How can a small helical protein cover a patch of nonpolar side chains while also satisfying the charged and hydroxyl-bearing groups scattered among them? That is the problem posed by this site on an anti-sigma factor antagonist from Actinomycetes, where leucines, valines and alanines lie alongside serine, threonine, arginine and several acidic residues.

The target, possibly one domain of the full protein: MGEPPHGEPGSQGLDIRRHEADGILVVTVAGEIDADTAPLLKSAVTRAIEDTPRGDRVLDLTAVTFLDSAGLAALVDATERAEERREALRIVVDANRPVIRPIEVTGLDDVLRLYHSVDDALDDTG

The starting design, a minibinder of 65 residues: SLEEEAQELSDDLNFLAGLIIDIKRQRAEGGYTPQLQMILDMLIKQYKIRYAEYVRVKEAIAAQQ

Modelled complex:
């Protein structure tokens, strides 16, 4: 544990979990997405896309508390990787202001596939 | 009101500036990627749009004086 803070994983880390709903892989993310944690998000989403070569995926960001430019770049990259395979990455933000605001001010709502709820994202599968 | 519009634009400009500074710091630390460059380009575009509108709103306020 070199010189990193001995802080809790939630203060420095990103909690990423996977589950299936209606046959669709859902990746649920909690915590802060910044330059330190964005690589973890990219890796998890990339692996999810590569492990399931067909079908859409849902990325649930409703429990994310912070999103900076590194996080935005990770979301764009993940979306582009899914689209290269002719698949959609459906991003759930709900009313989560820390995620919505940076997306809106950059104009990325035209690039990212945003949904209000996991149920809405699942209903739009196909 | 024009004053509320100016305040909202000012808040957006401050927020955009923060994101731009964050990217420039990451690039200085060697963290460049094409996606990060794309985000920077979009941020600069959005900043210019809001700054032009902010100037127009401030001019309109002054014209009401």
């Amino acid at each position: 544990m070199g010189e990193p803070p001995h802080g809790e994983p939630g203060s420095q880390g990103l909690d990423i979990r996977r589950h299936e709903a209606d046959g669709i892989l859902v990746v649920t993310v909690a915590g802060e997405i910044d330059a330190d944690t964005a690589p973890l998000l990219k890796s998890a989403v990339t692996r999810a896309i590569e492990d399931t070569p067909r079908g859409d995926r849902v990325l649930d960001l409703t429990a994310v508390t912070f999103l900076d430019s590194a996080g935005l770049a990770a979301l764009v990259d993940a979306t582009e990787r899914a689209e290269e395979r002719r698949e959609a990455l459906r991003i759930v933000v709900d009313a989560n202001r820390p995620v919505i605001r940076p997306i809106e001010v950059t104009g990325l709502d035209d690039v990212l596939r945003l949904y209000h709820s996991v149920d809405d994202a699942l209903d739009d599968t196909g | 009101s024009l004053e509320e519009e100016a305040q909202e634009l000012s808040d957006d400009l401050n927020f955009l500036a923060g994101l731009i500074i964050d990217i420039k710091r990451q690039r200085a630390e060697g963290g460049y990627t094409p996606q990060l460059q794309m985000i920077l380009d979009m941020l600069i575009k959005q900043y210019k749009i809001r700054y032009a509108e902010y100037v127009r709103v401030k001019e309109a306020i002054a014209a009401q004086q």

All structures and binding outcomes here come from computation, and none from measurement. The binder meets the target with its helices 1 and 2. Each round makes a mutation in the template, meaning the best design so far, and compares the variant with it.

Round 1. In helix 1, binder L19 rests against target D68 and makes a backbone hydrogen bond to target S69. Does L19->Q reduce predicted binding to the target?

Result: Yes, it reduces it greatly, and the template stays. The variant has no reliable bound pose, so its contacts cannot be read. Glutamine has the same backbone as leucine, which suggests that the cost lies in placing a polar amide where a nonpolar side chain sat.

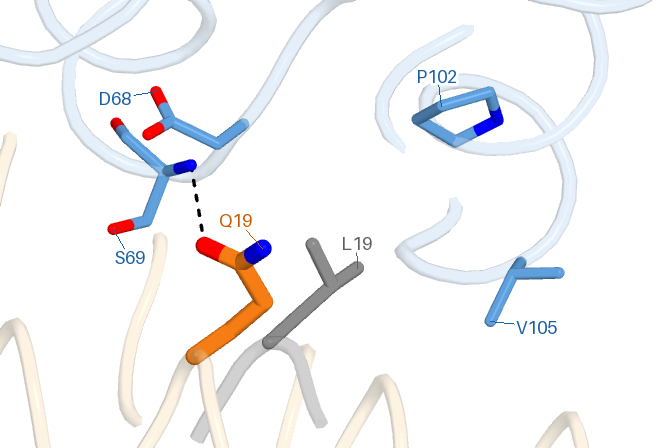
L19->Q near target D68, S69, P102 and V105, with the old side chain gray, the new one orange and target residues blue. In every panel, a dashed line is a polar contact in that particular model; only those that persist from model to model count as bonds in the text.

Round 2. In helix 2, binder M42 lies against target G107 and L108. Can you tell whether M42->W compromises binding?

Result: Yes, predicted binding is severely compromised, and methionine stays. No convincing complex emerges. A rigid indole ring probably cannot fit where the slender, flexible methionine does.

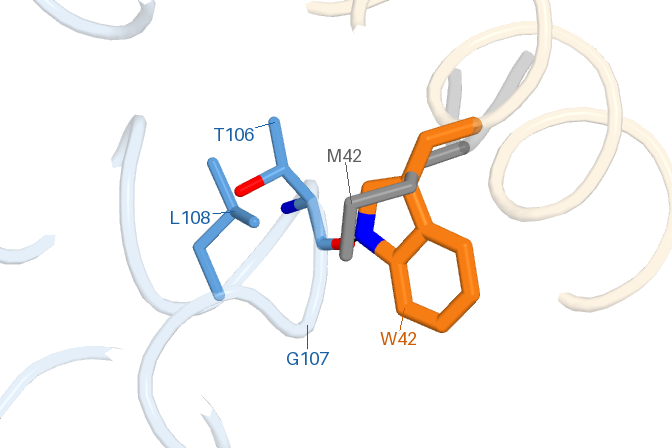
M42->W beside target T106, G107 and L108.

Round 3. Binder I39, in helix 2, contacts target L72, A73 and L108. Does the I39->V variant retain less predicted affinity for the target than the template?

Result: No, it is predicted to hold more, and it becomes the template. Valine keeps target L72 and A73 but gives up L108, while binder M38 gains a contact with target V111. Removing one carbon may let helix 2 settle more comfortably against this nonpolar surface.

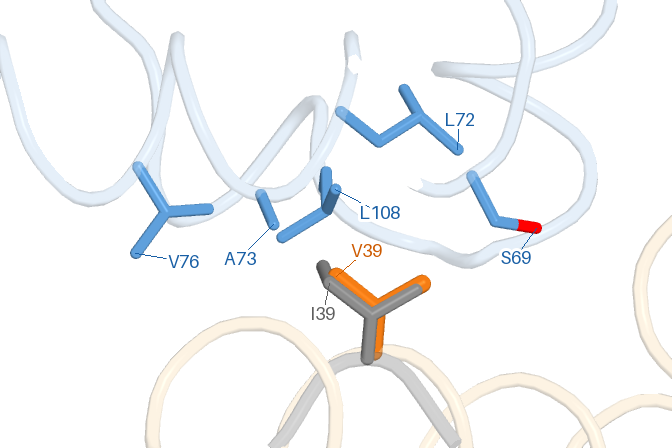
I39->V among target S69, L72, A73, V76 and L108.

Round 4. Binder D22, in helix 1, sits close to target D68, another negative charge. Would the D22->P variant be expected to bind less well than the template?

Result: Yes, much weaker binding is predicted, and the mutation is dropped. The variant cannot be placed on the target with confidence. Proline removes the like charge, but it also removes any useful polar interaction of the aspartate and lacks the backbone NH that a helix needs. Either loss could matter.

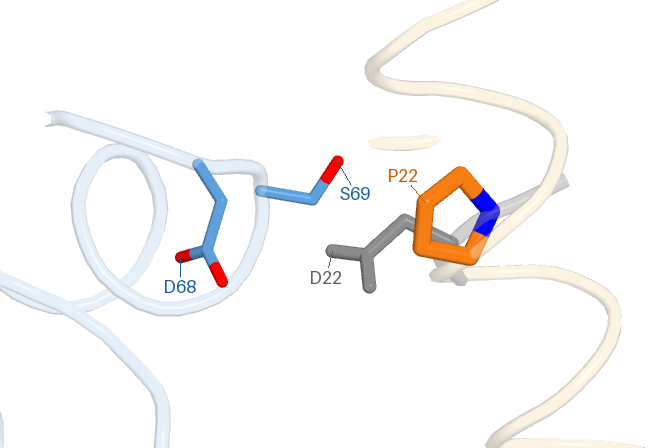
D22->P near target D68 and S69, with the variant overlaid on the template's pose.

Round 5. Binder M42 again, the helix 2 residue that meets target G107 and L108: does M42->T reduce predicted binding?

Result: Yes, it reduces it, so the template is unchanged. Threonine touches target T106 in place of G107 and L108. The short, branched side chain seems unable to reach the surface that methionine covers.

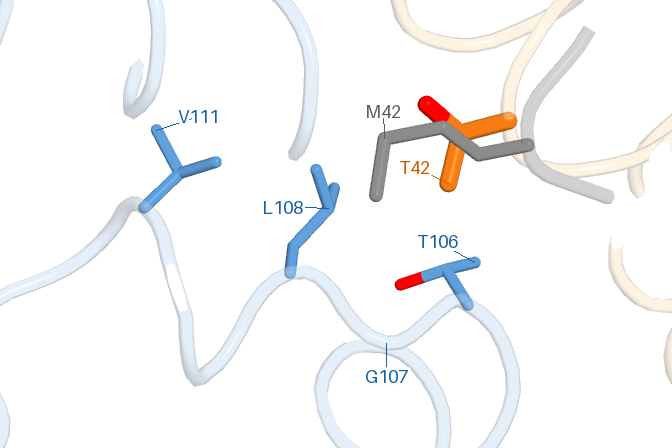
M42->T with target T106, G107, L108 and V111.

Round 6. Farther along helix 2, binder R50 only grazes target E104 and V105. Can you tell whether R50->P compromises binding?

Result: Yes, modelled binding is compromised, and arginine stays. Proline makes no lasting contact with the target. The loss of a positive charge near target E104 may be responsible, and proline may also strain the helix.

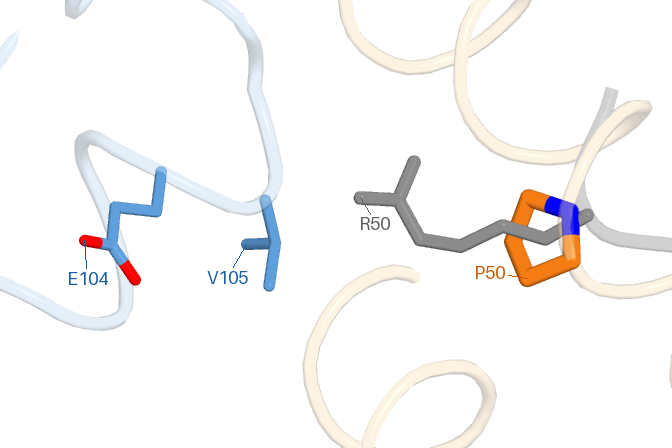
R50->P near target E104 and V105.

Round 7. Binder R50 still lies at the fringe of the interface, brushing target E104 and V105. Does the R50->M variant retain less computed affinity than the template?

Result: Yes, it is predicted to retain less and is set aside. Methionine makes only a glancing contact with target V105. Because methionine suits helices well, helix strain cannot explain both results at this position. A loose attraction between arginine and target E104 would fit both, although no salt bridge is seen.

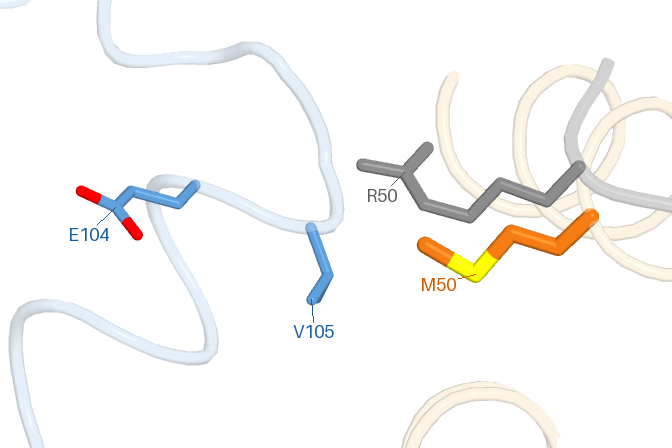
R50->M near target E104 and V105.

Round 8. Binder V39, in helix 2, sits against target L72 and A73. Would the V39->F variant be expected to bind less well than the template?

Result: Yes, far weaker binding is expected, and valine is kept. No dependable bound arrangement is found. Valine ranks above isoleucine and well above phenylalanine, a trend that points to limited room at this spot.

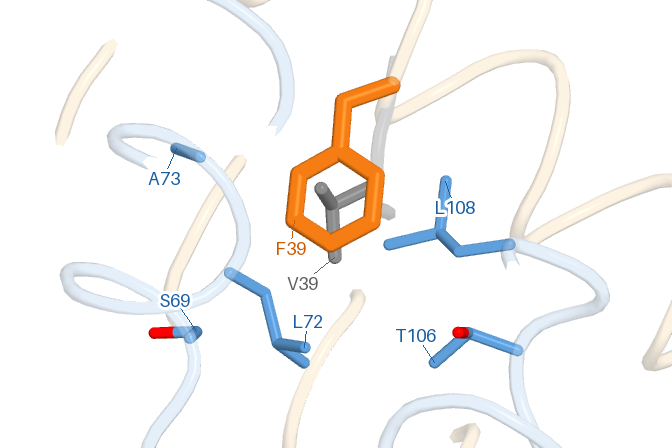
V39->F among target S69, L72, A73, T106 and L108.

Round 9. One turn along helix 2, binder L43 leans on target T106. Does L43->Y reduce predicted binding?

Result: Yes, it reduces it sharply, and the template stands. The variant has no trustworthy pose to inspect. Tyrosine is longer than leucine and ends in a hydroxyl, so it may crowd the interface or bury a polar group without a partner.

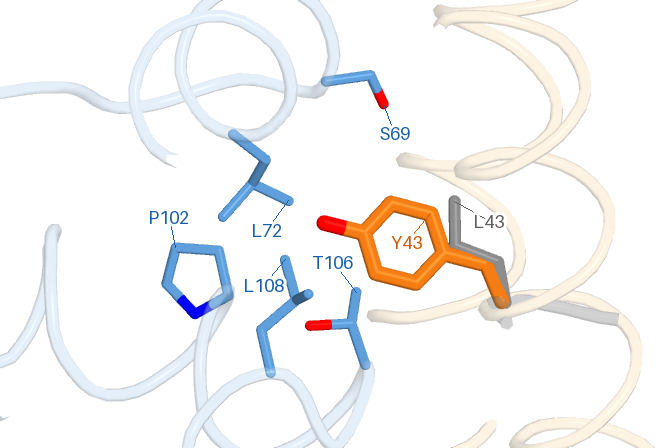
L43->Y among target S69, L72, P102, T106 and L108, with the variant overlaid on the template's pose.

Round 10. In helix 1, the ring of binder F15 lies against target R101, P102 and V105. Can you tell whether F15->L compromises binding?

Result: It doesn't; it strengthens predicted binding, and the mutation joins the template. Leucine keeps target R101 and V105 and lets go of P102. It plausibly supplies enough nonpolar surface while being easier to accommodate than the ring. Touching more residues does not necessarily mean fitting better.

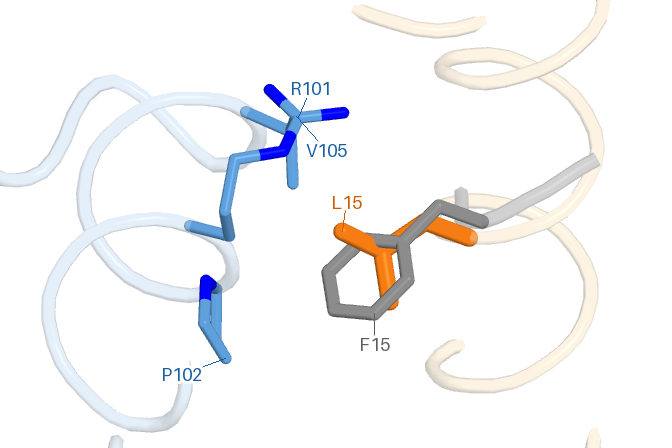
F15->L beside target R101, P102 and V105.

Round 11. Binder I23, in helix 1, is in contact with target S69. Does the I23->A variant retain less modelled affinity than the template?

Result: No, it is predicted to hold much more, and it is carried forward as the template. Alanine scarcely reaches target S69. A bulky, branched side chain may have been crowding this small polar residue. Alanine also favors a helix more than isoleucine does, which could add to the gain.

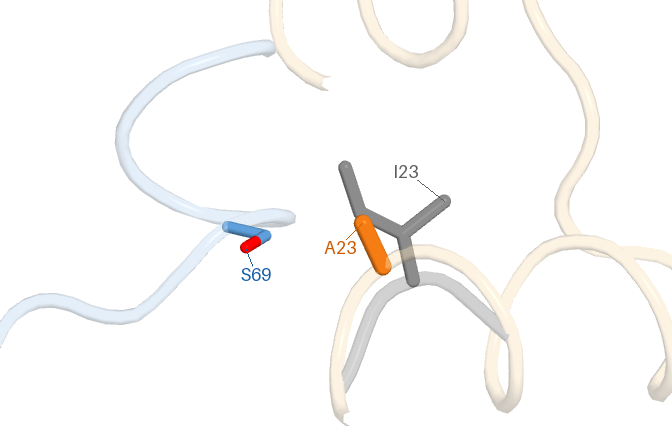
I23->A beside target S69.

Round 12. Binder Q35, in helix 2, lies across target A73, V76 and D77 and forms a hydrogen bond with target E80. Would the Q35->M variant be expected to bind less well than the template?

Result: Yes, weaker binding is predicted, so glutamine stays. Methionine still covers target A73, V76 and D77, but the hydrogen bond disappears, and binder M38 loses target V111. The amide appears to offer this acidic part of the site something that nonpolar contact cannot replace.

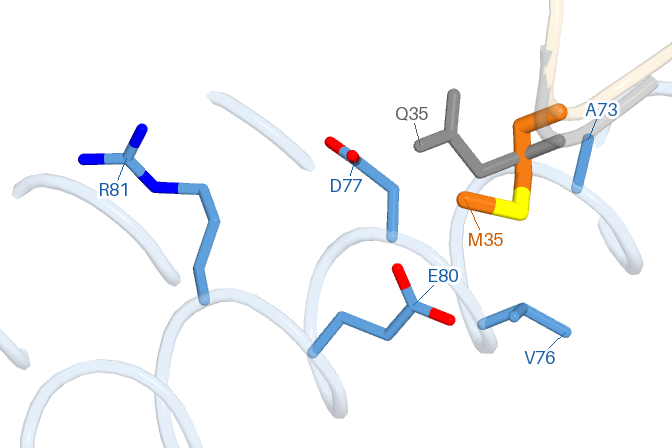
Q35->M with target A73, V76, D77, E80 and R81.

Round 13. In the current template, binder M42 of helix 2 spans target T106, G107 and L108. Does M42->D reduce predicted binding?

Result: Yes, it reduces it by a wide margin, and methionine remains. No credible pose is obtained. Aspartate is short and charged, and stripping water from it beside a leucine is likely to be costly. Together with the tryptophan and threonine variants, this suggests a need for a long, flexible, nonpolar side chain.

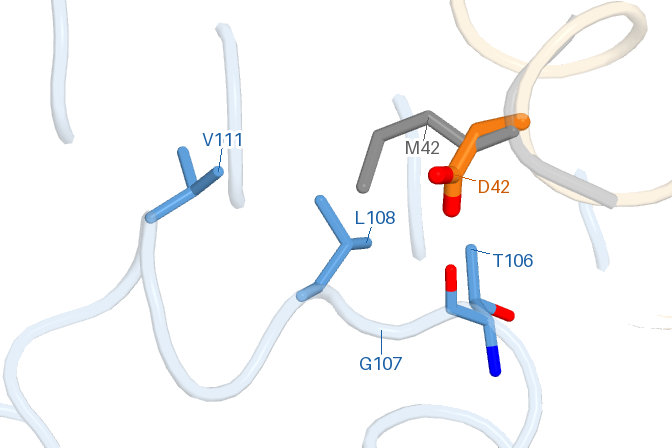
M42->D near target T106, G107, L108 and V111, with the variant overlaid on the template's pose.

Round 14. Binder L36, in helix 2, touches target S69 and A73. Can you tell whether L36->F compromises binding?

Result: Yes, computed binding is compromised, and the template keeps leucine. Phenylalanine holds target A73 but loses S69. The effect reaches helix 1, where binder L19 and D22 both lose their hydrogen bonds to target S69, and binder D22 no longer rests on target D68. The larger ring may nudge that helix out of position.

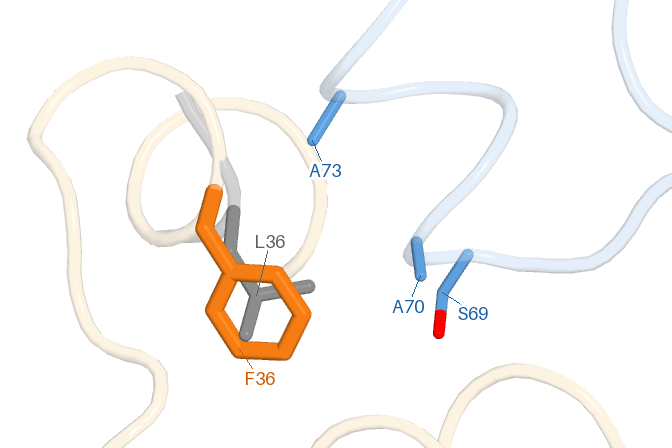
L36->F beside target S69, A70 and A73.

Round 15. Binder D22, in helix 1, now rests on target D68 despite their like charges and accepts a hydrogen bond from the backbone of target S69. Does the D22->N variant retain less computed affinity than the template?

Result: Yes, it is predicted to retain far less, so aspartate stays. Asparagine still touches target D68 and forms a hydrogen bond with S69, but binder M38 loses target V111 and binder M42 loses target T106. A carboxylate may be the better partner for the backbone NH of target S69, helping to set the whole binder's position. The contacts do not fully explain so large a drop.

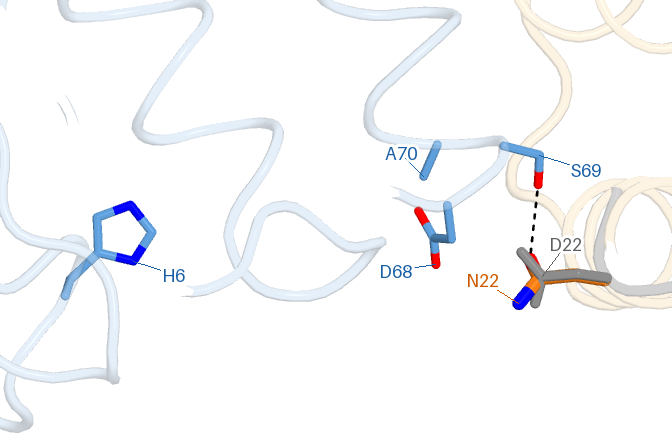
D22->N with target H6, D68, S69 and A70.

Round 16. Binder L15, in helix 1, meets target R101 and V105. Would the L15->Q variant be expected to bind less well than the template?

Result: Yes, much weaker binding is expected, and leucine is retained. Glutamine finds no stable contact, and the salt bridge from binder D12 to target R101 is lost too. That bridge is present with either phenylalanine or leucine here, so a nonpolar side chain probably helps hold this stretch of helix against the target.

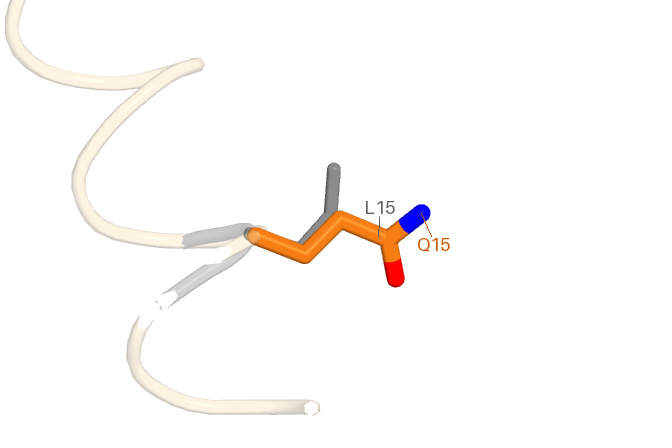
L15->Q, with the template overlaid on the variant's pose and no target residue near enough to be drawn.

The best design overall carries F15->L + I23->A + I39->V. It is predicted to bind far better than the starting design, and its interface is modelled with confidence.

Its sequence: SLEEEAQELSDDLNLLAGLIIDAKRQRAEGGYTPQLQMVLDMLIKQYKIRYAEYVRVKEAIAAQQ

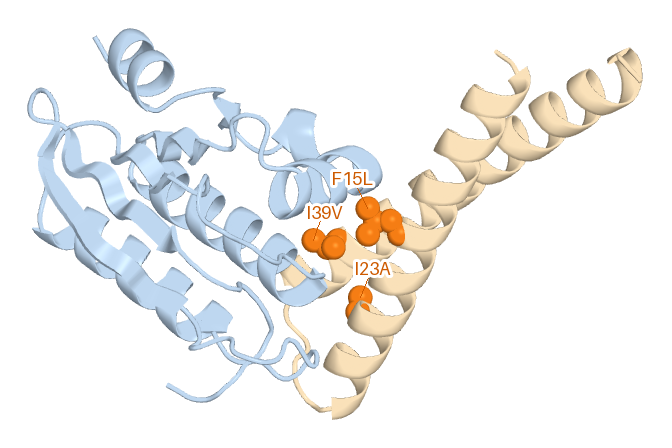
The whole final complex, with the target pale blue, the binder pale orange and the side chains that differ from the start shown as orange spheres.

What does this target want from a binder? The predictions favor nonpolar side chains of modest size across the middle of the site. On helix 1, that means leucine at 15 against target R101 and V105, leucine at 19 against target D68, L72 and P102, and a small alanine at 23 beside target S69. On helix 2, it means leucine at 36 and valine at 39 around target A73, flexible methionine at 42 across target T106, G107 and L108, and leucine at 43 on target T106.

The predictions also favor particular polar groups around that core: aspartate at 22 for the backbone of target S69, glutamine at 35 for target E80, and arginine at 50 near target E104. Binder D12, L16, Q26, M38 and Q46 contact the target as well, though no mutation tests them.

The choices to avoid, by these predictions, are aromatic rings at binder positions 15, 36, 39, 42 and 43, polar replacements at 15, 19 and 42, and proline within the helices. A like charge across the interface deserves a second look before it is removed, since the same group may be making a valuable hydrogen bond.